Interviewer: The target is the anaerobic ribonucleoside-triphosphate reductase-activating protein from Erysipelotrichaceae.

Target sequence: MRYHNITKDDMLNGKGLRSVLWLAGCDHACPGCHNPITWSLQGGIEFDEEAKAELFASLDNDYIDGVTLSGGDPLNLHNRKDVTTLVKELKEKFPNKSVWVYTGYLYDDVKDLELMEYIDVLVDGKFIEAQLSPSIPWVGSSNQKVIDVKKTREADRIIVV

Starting minibinder: NLIERLEKIMDEFSDENGMEVPEYVKDLYEDIKNKPDLSEETEKHIEEQFKELLDEYAEFLKQ

Predicted starting complex, target first:
């Protein structure tokens, strides 16, 4: 998979202070998308062992609460295998840090993916410009949900954070 | 210190907009208060993001 950036000490893309991995690849093409440069699967640079080492080093600080996967769509079909491997490694290395994933897919469309076992929060849904809502934390538009994945899986109904 | 600067930012928002900061912003502030041993660079990044968040919300309120 490919990525555009790793941002550090981020407080705008999930609860607490976080590292954010901005992945390439998105098929949603949302009108008014904040990151259209991330749509191309050929954008950015390869997420290699050096990139992973940078991400993991950024998480190895007691004040960092976790990692967010965003950018294009981490759950794009071309990213899913590599994202699954990454979130498993993240939970193995940092079991006490949260993993957040932003996706344009809906929870019900992705709930059976293996990677769902290893993420704490899914922010689902496409950005809808007409529903732009800065007053709702961590979503771009009011149709999106901030989903507690563990509680949702246990209850078999969507539970938001 | 960082905490005093964040409090000042929230107070200025409230004075300029006639309302308290959103509750989730208060939650972010409280989370920051509990962080140990932040570097000066990290503190600067936190302050910049905190200001950006409230500026974006203030722009939304004008619409």
């Amino acid at each position: 998979m490919r990525y555009h950036n790793i941002t550090k000490d981020d407080m705008l893309n999930g609860k607490g202070l976080r590292s954010v991995l901005w992945l390439a690849g998105c098929d949603h093409a949302c009108p008014g998308c904040h990151n259209p440069i991330t749509w191309s699967l050929q954008g950015g640079i390869e997420f290699d062992e050096e990139a992973k080492a940078e991400l993991f080093a950024s998480l190895d600080n007691d004040y960092i609460d976790g990692v967010t996967l965003s950018g294009g769509d981490p759950l794009n079909l071309h990213n899913r295998k590599d994202v699954t491997t990454l979130v498993k490694e993240l939970k193995e290395k940092f079991p006490n840090k949260s993993v957040w994933v932003y996706t344009g897919y809906l929870y019900d469309d992705v709930k059976d993916l293996e990677l769902m076992e290893y993420i704490d929060v899914l922010v689902d849904g496409k950005f809808i410009e007409a529903q732009l809502s800065p007053s709702i934390p961590w979503v771009g538009s009011s149709n999106q949900k901030v989903i507690d994945v563990k509680k949702t899986r246990e209850a078999d109904r969507i539970i938001v954070v | 210190n960082l905490i005093e600067r964040l409090e000042k930012i929230m107070d200025e928002f409230s004075d300029e907009n006639g309302m308290e900061v959103p509750e989730y912003v208060k939650d972010l502030y409280e989370d920051i208060k509990n962080k140990p041993d932040l570097s000066e660079e990290t503190e600067k990044h936190i302050e910049e993001q905190f200001k950006e968040l409230l500026d974006e919300y203030a722009e939304f309120l004008k619409q």

Every structure and binding outcome here is computed, not measured.

What do the binder mutations T42->K and Q49->M, both in helix 3, do?

Designer: They give a much poorer predicted binder. In the starting design, our template, T42 hydrogen-bonds to the target's D9, and Q49 to the backbone of its D9 and M11. Methionine cannot replace those amide bonds, but the mutant has no reliable placement, so the cause is uncertain.

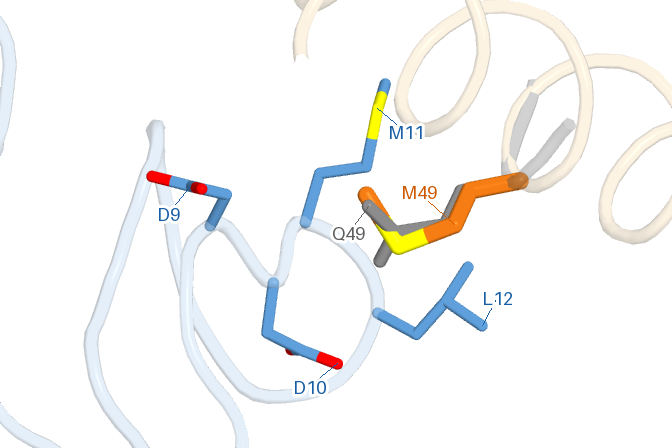
Q49->M beside target D9, D10, M11 and L12, with the old side chain gray, the new one orange and target residues blue. Only one of the repeated predictions is pictured each time, with dashes for its possible hydrogen bonds; a bond that most other predictions lack is treated as absent in the text.

Interviewer: And L28->Y in helix 2, with L38->F in the following loop?

Designer: That pair is predicted to be harmful. L28 rests against the target's M11, and L38 against its Y63. Both replacements are bulkier, but without a trustworthy model of the complex, neither can be singled out.

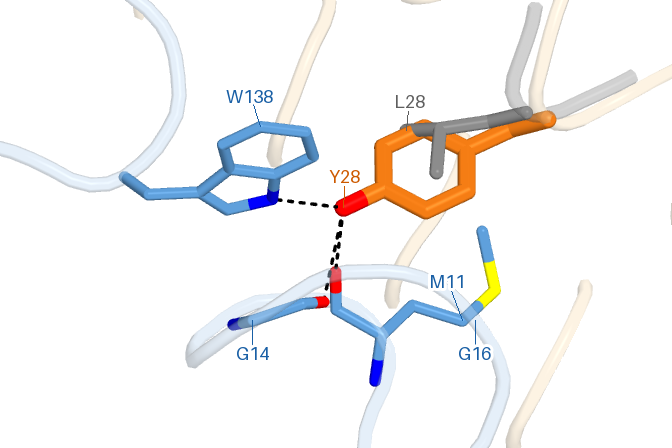
L28->Y with target M11, G14, G16 and W138.

Interviewer: What about Y24->W in helix 2, plus I46->K in helix 3?

Designer: This is a far poorer predicted binder. Y24 hydrogen-bonds to the target's P134 backbone, and I46 touches its L17. A charge beside that leucine could be costly, though the mutant's position is too uncertain to tell.

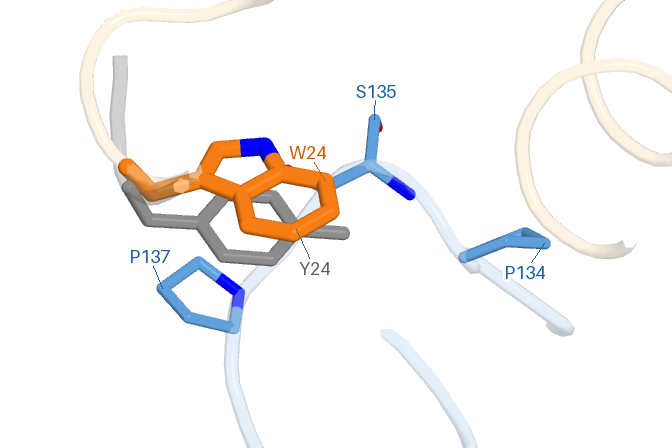
Y24->W, laid onto the template's pose, with target P134, S135 and P137.

Interviewer: Suppose we combine Y24->L and Q49->R.

Designer: The result is a poorer predicted binder, again without a dependable pose. It gives up both the ring beside the target's P137 and the amide that bonds to the backbone around its M11.

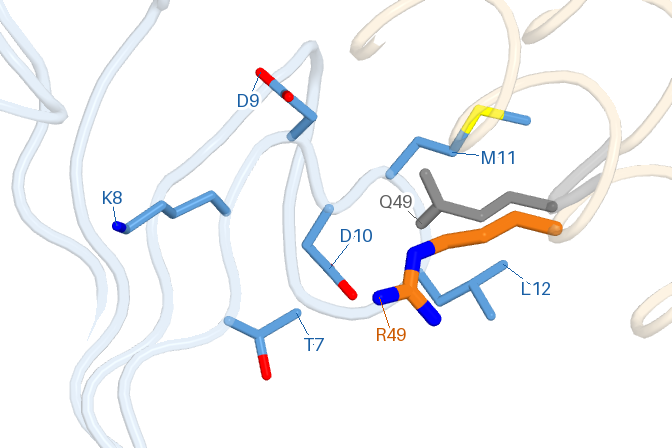
Q49->R with target residues T7 through L12.

Interviewer: How does L28->Q fare alone?

Designer: It is predicted to be helpful, and the mutant becomes the template. Where leucine only touched the target's M11, glutamine hydrogen-bonds to the backbone of M11, G14 and G16 and lies against K15 and W138. The binder's D31 also gains a salt bridge to target K15. That loop seems to offer backbone groups that an amide can satisfy and leucine cannot.

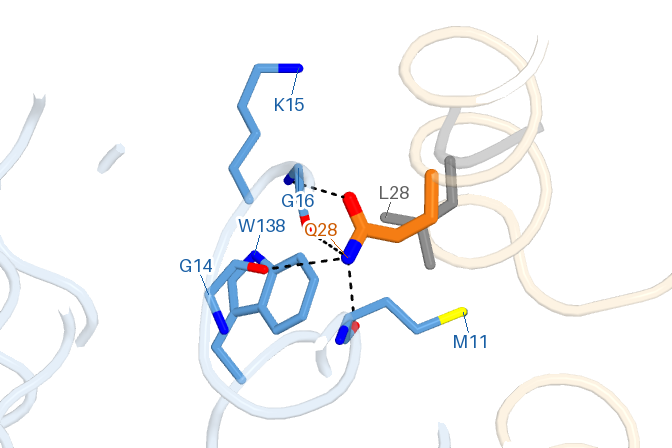
L28->Q with target M11, G14, K15, G16 and W138.

Interviewer: What happens with H45->K in helix 3?

Designer: It is predicted to be harmless, with no real gain, so H45 stays. Histidine's hydrogen bond to the target's K8 backbone gives way to a salt bridge with its D9, apparently an even trade.

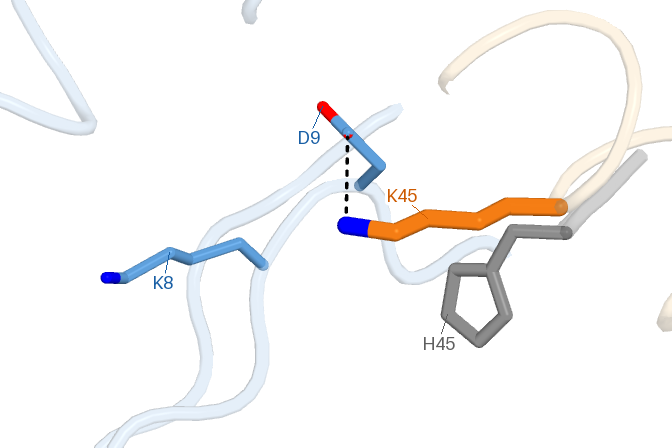
H45->K with target K8 and D9.

Interviewer: Take Y24->M together with K35->R in the loop.

Designer: That makes a poorer predicted binder. Arginine keeps lysine's bonds to the target's Y63 backbone and D65 but loses touch with L17. Methionine reaches target W138 but drops the P134 hydrogen bond, and the binder's D31 loses its salt bridge. Either mutation could be responsible.

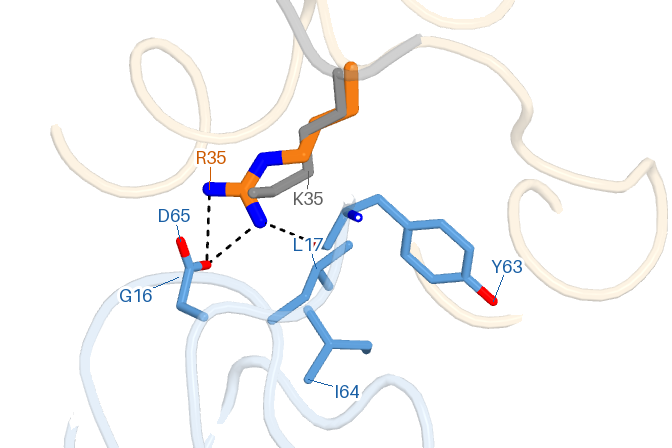
K35->R with target G16, L17, Y63, I64 and D65.

Interviewer: And Q49->K by itself?

Designer: The mutation is predicted to be harmful. Glutamine bonds to the target's D9 and M11 backbone and nestles against D10, M11 and L12, whereas lysine only touches D9. The binder's Y24 and T42 lose their hydrogen bonds too. An amide both donates and accepts hydrogen bonds, which seems to matter more here than a charge opposite to the nearby aspartates.

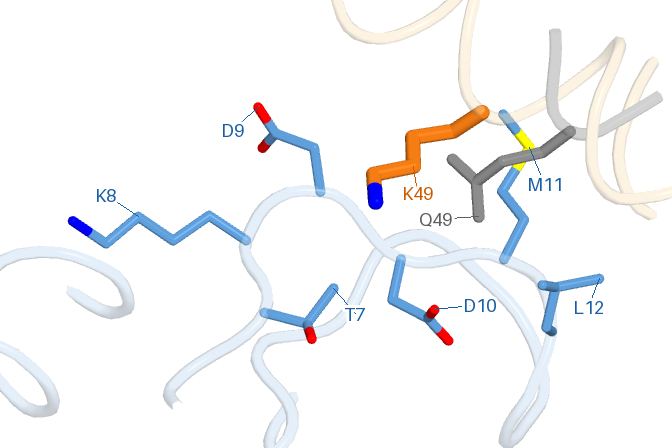
Q49->K with target residues T7 through L12.

Interviewer: What comes of Q28->N with Q49->M?

Designer: A much poorer predicted binder, which cannot be placed with confidence. Both glutamines bond to the backbone of the same target loop. Asparagine may be too short to reach it, and methionine lacks the amide.

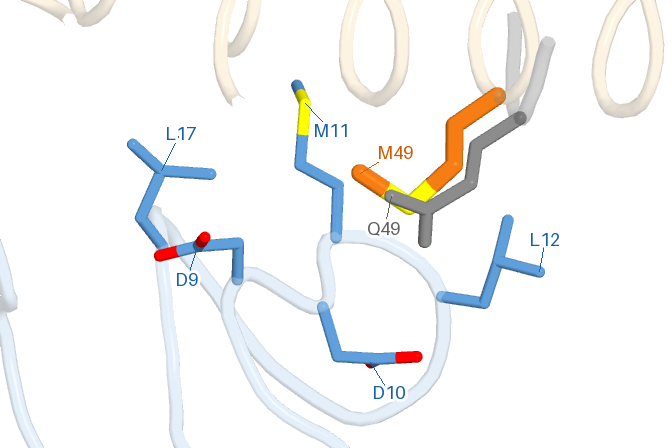
Q49->M with target D9, D10, M11, L12 and L17.

Interviewer: How about P36->R in the loop?

Designer: Predicted binding is about the same, and the template keeps proline. Either side chain only grazes the target's Y63, so there is probably little to win or lose.

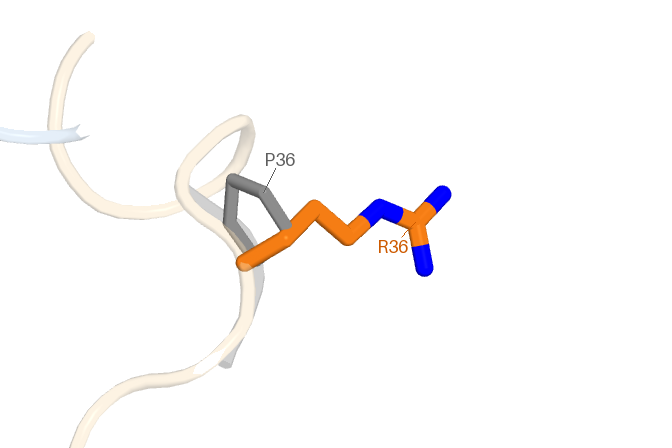
P36->R, with no target residue near enough to be drawn.

Interviewer: Consider D31->N in helix 2, with T42->V.

Designer: This mutant is a better predicted binder, and both mutations enter the template. N31 touches the target's K15 without the salt bridge, V42 touches its D9 without the hydrogen bond, and the binder's I32 meets target G16. Lost polar bonds don't explain a gain. Removing a negative charge near the target's D65 might, but neither mutation is tested alone.

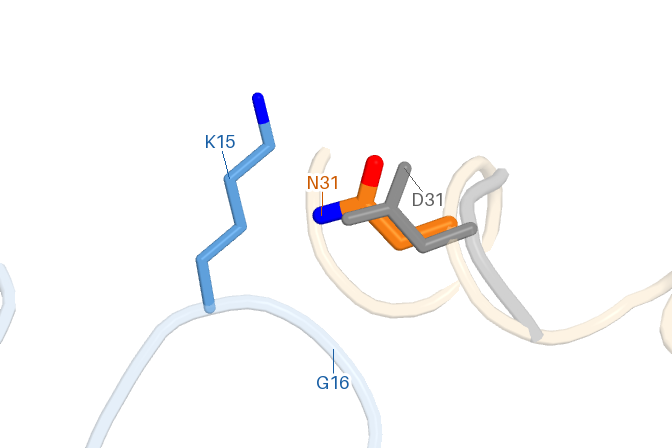
D31->N with target K15 and G16.

Interviewer: What if V42->Q accompanies Q49->E?

Designer: Together they are predicted to be harmful. Q42 adds hydrogen bonds to the target's D9 and Y63. E49, however, loses the bond to the D9 backbone and puts a negative charge near target D10. That repulsion plausibly outweighs the new bonds.

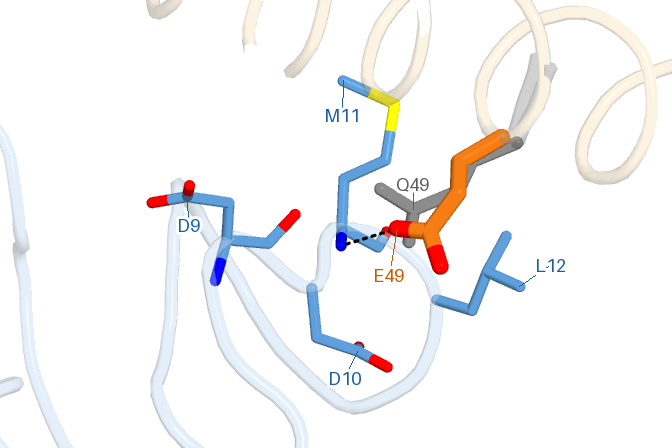
Q49->E with target D9, D10, M11 and L12.

Interviewer: And K35->I, H45->Y, Q49->R and F60->I, all at once?

Designer: They yield a far poorer predicted binder with no credible pose. The template's K35, H45 and Q49 all bond to target backbone, K35 also pairs with target D65, and F60, in helix 3, lies on target L132 and P134. Too much changes to apportion the loss.

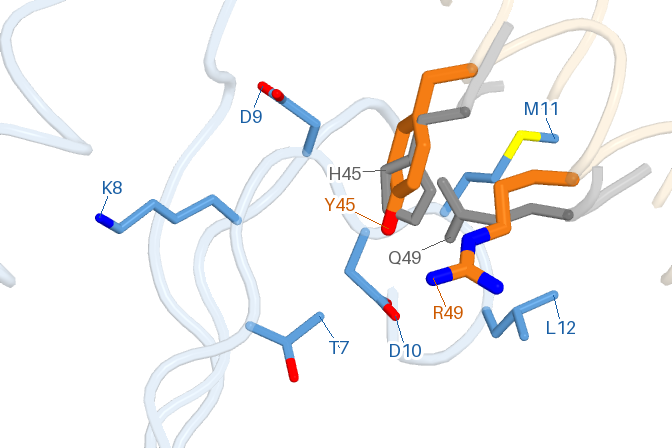
Q49->R and H45->Y with target residues T7 through L12.

Interviewer: What does L38->F do alongside L53->M in helix 3?

Designer: The pair is predicted to be helpful and is carried forward. F38 touches the target's L17 as well as Y63, while M53 keeps leucine's contact with its L12. The ring may fill that hydrophobic patch better, though methionine could contribute. The earlier loss with L38->F may therefore reflect its partner, L28->Y, or the different template.

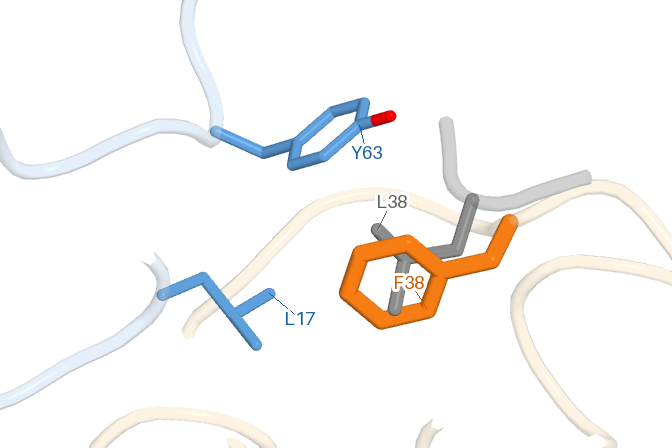
L38->F with target L17 and Y63.

Interviewer: Then how does F38->M with Q49->R compare?

Designer: It is a poorer predicted binder. M38 keeps the target's Y63 but lets go of L17. R49 bonds to the target's K8 backbone instead of D9 and M11, and no longer touches D10 or L12. Both losses could matter.

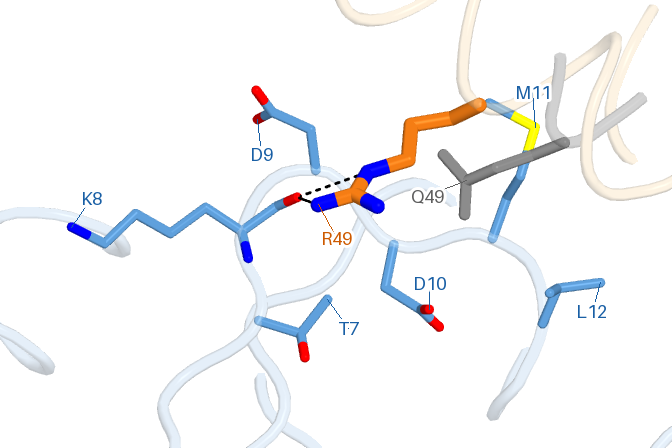
Q49->R with target residues T7 through L12.

Interviewer: What about N34->Q in helix 2, P36->K in the loop, and E52->F and E56->R in helix 3?

Designer: The set makes a better predicted binder and becomes the template. F52 settles against the target's L12, which glutamate only skimmed. Q34 and R56 make no lasting contact, K36 merely brushes target Y63, and K35 slips off target L17. Covering L12 is a plausible explanation, but so is the binder's less negative charge, given the target's aspartates.

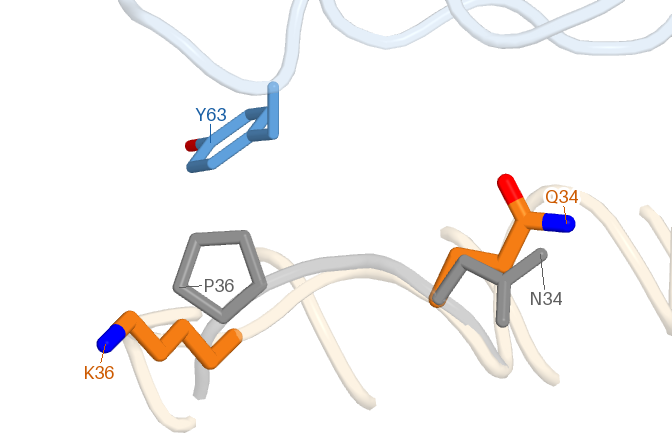
P36->K and N34->Q with target Y63.

Interviewer: What is the effect of Y24->F alone?

Designer: It is predicted to be harmless but no improvement, so tyrosine stays. Phenylalanine loses the hydrogen bond to the target's P134 backbone and still lies against P137, suggesting that the hydroxyl is dispensable.

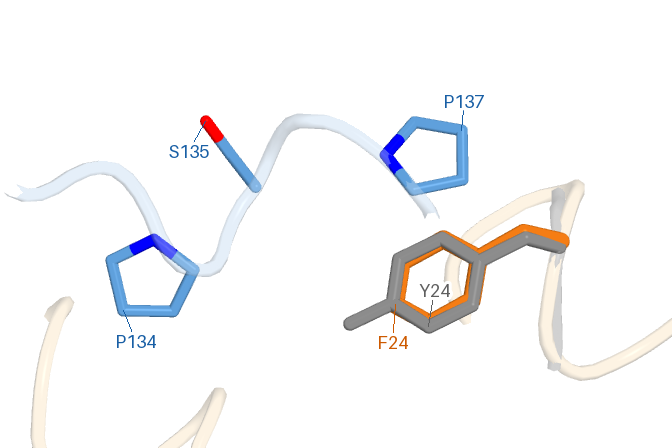
Y24->F with target P134, S135 and P137.

Interviewer: And Y24->Q paired with Q49->A?

Designer: Those mutations are predicted to be harmful. Q24 touches the target's P137 and W138 without bonding to P134. A49 retains only a contact with target M11, and the binder's N31 and H45 lose hydrogen bonds. Losing the amide at 49 is a likely cause, though losing the ring at 24 may add to it.

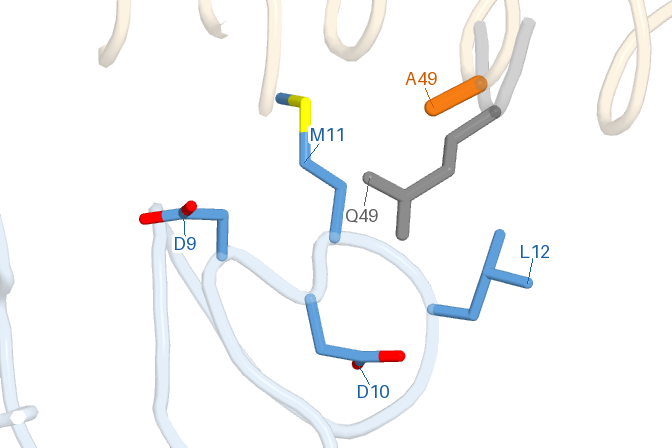
Q49->A with target D9, D10, M11 and L12.

Interviewer: How does Y24->F do with D37->G in the loop?

Designer: The mutant is neither a better nor a poorer predicted binder, and the template stands. F24 again keeps the target's P137 without the P134 bond, and position 37 scarcely meets target Y63 with either residue.

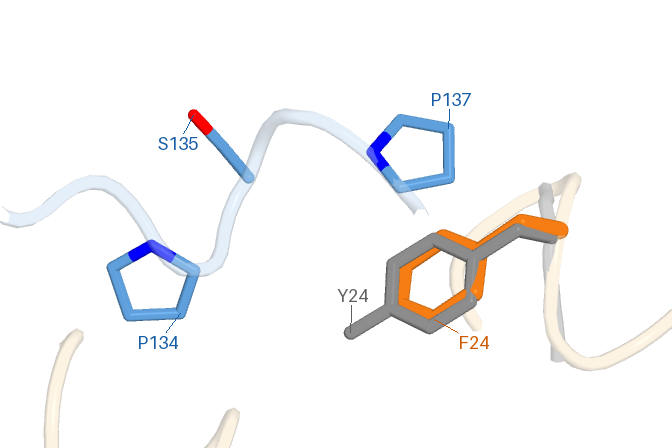
Y24->F with target P134, S135 and P137.

Interviewer: Which design is best overall?

Designer: The template carrying L28->Q, D31->N, N34->Q, P36->K, L38->F, T42->V, E52->F, L53->M and E56->R. It is a far better predicted binder than the start, with a confidently modelled interface.

Final sequence: NLIERLEKIMDEFSDENGMEVPEYVKDQYENIKQKKDFSEEVEKHIEEQFKFMLDRYAEFLKQ

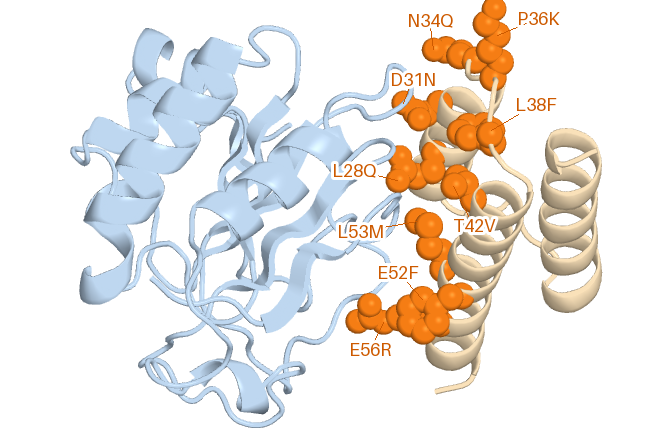
The whole final complex, with the target pale blue, the binder pale orange and side chains that differ from the start as orange spheres.

Interviewer: So what does this target want from a binder?

Designer: Above all, the predictions favor glutamines at binder positions 28 and 49, hydrogen-bonding to the backbone of the target loop from D9 to G16. Every mutant that replaces either glutamine is a poorer predicted binder, although only Q49->K isolates the effect.

Around them, the predictions favor hydrophobic side chains: I32, F38 and I46 on the target's L17, F50 on its M11, and F52 and M53 on its L12. Tyrosine or phenylalanine at 24 covers target P137, while Y57 and F60 meet its S135 and P134. Near target D65, the best design has a positive K35 and a neutral N31, and beside target D9 it has V42 and H45, where lysine serves about as well as histidine. Several of these choices arrive in groups or go untested, so their individual worth is uncertain.

Positions 36 and 37 appear tolerant. The predictions argue against putting a charged side chain at 49 or giving up its amide and, less firmly, against negative charges facing the target's aspartates.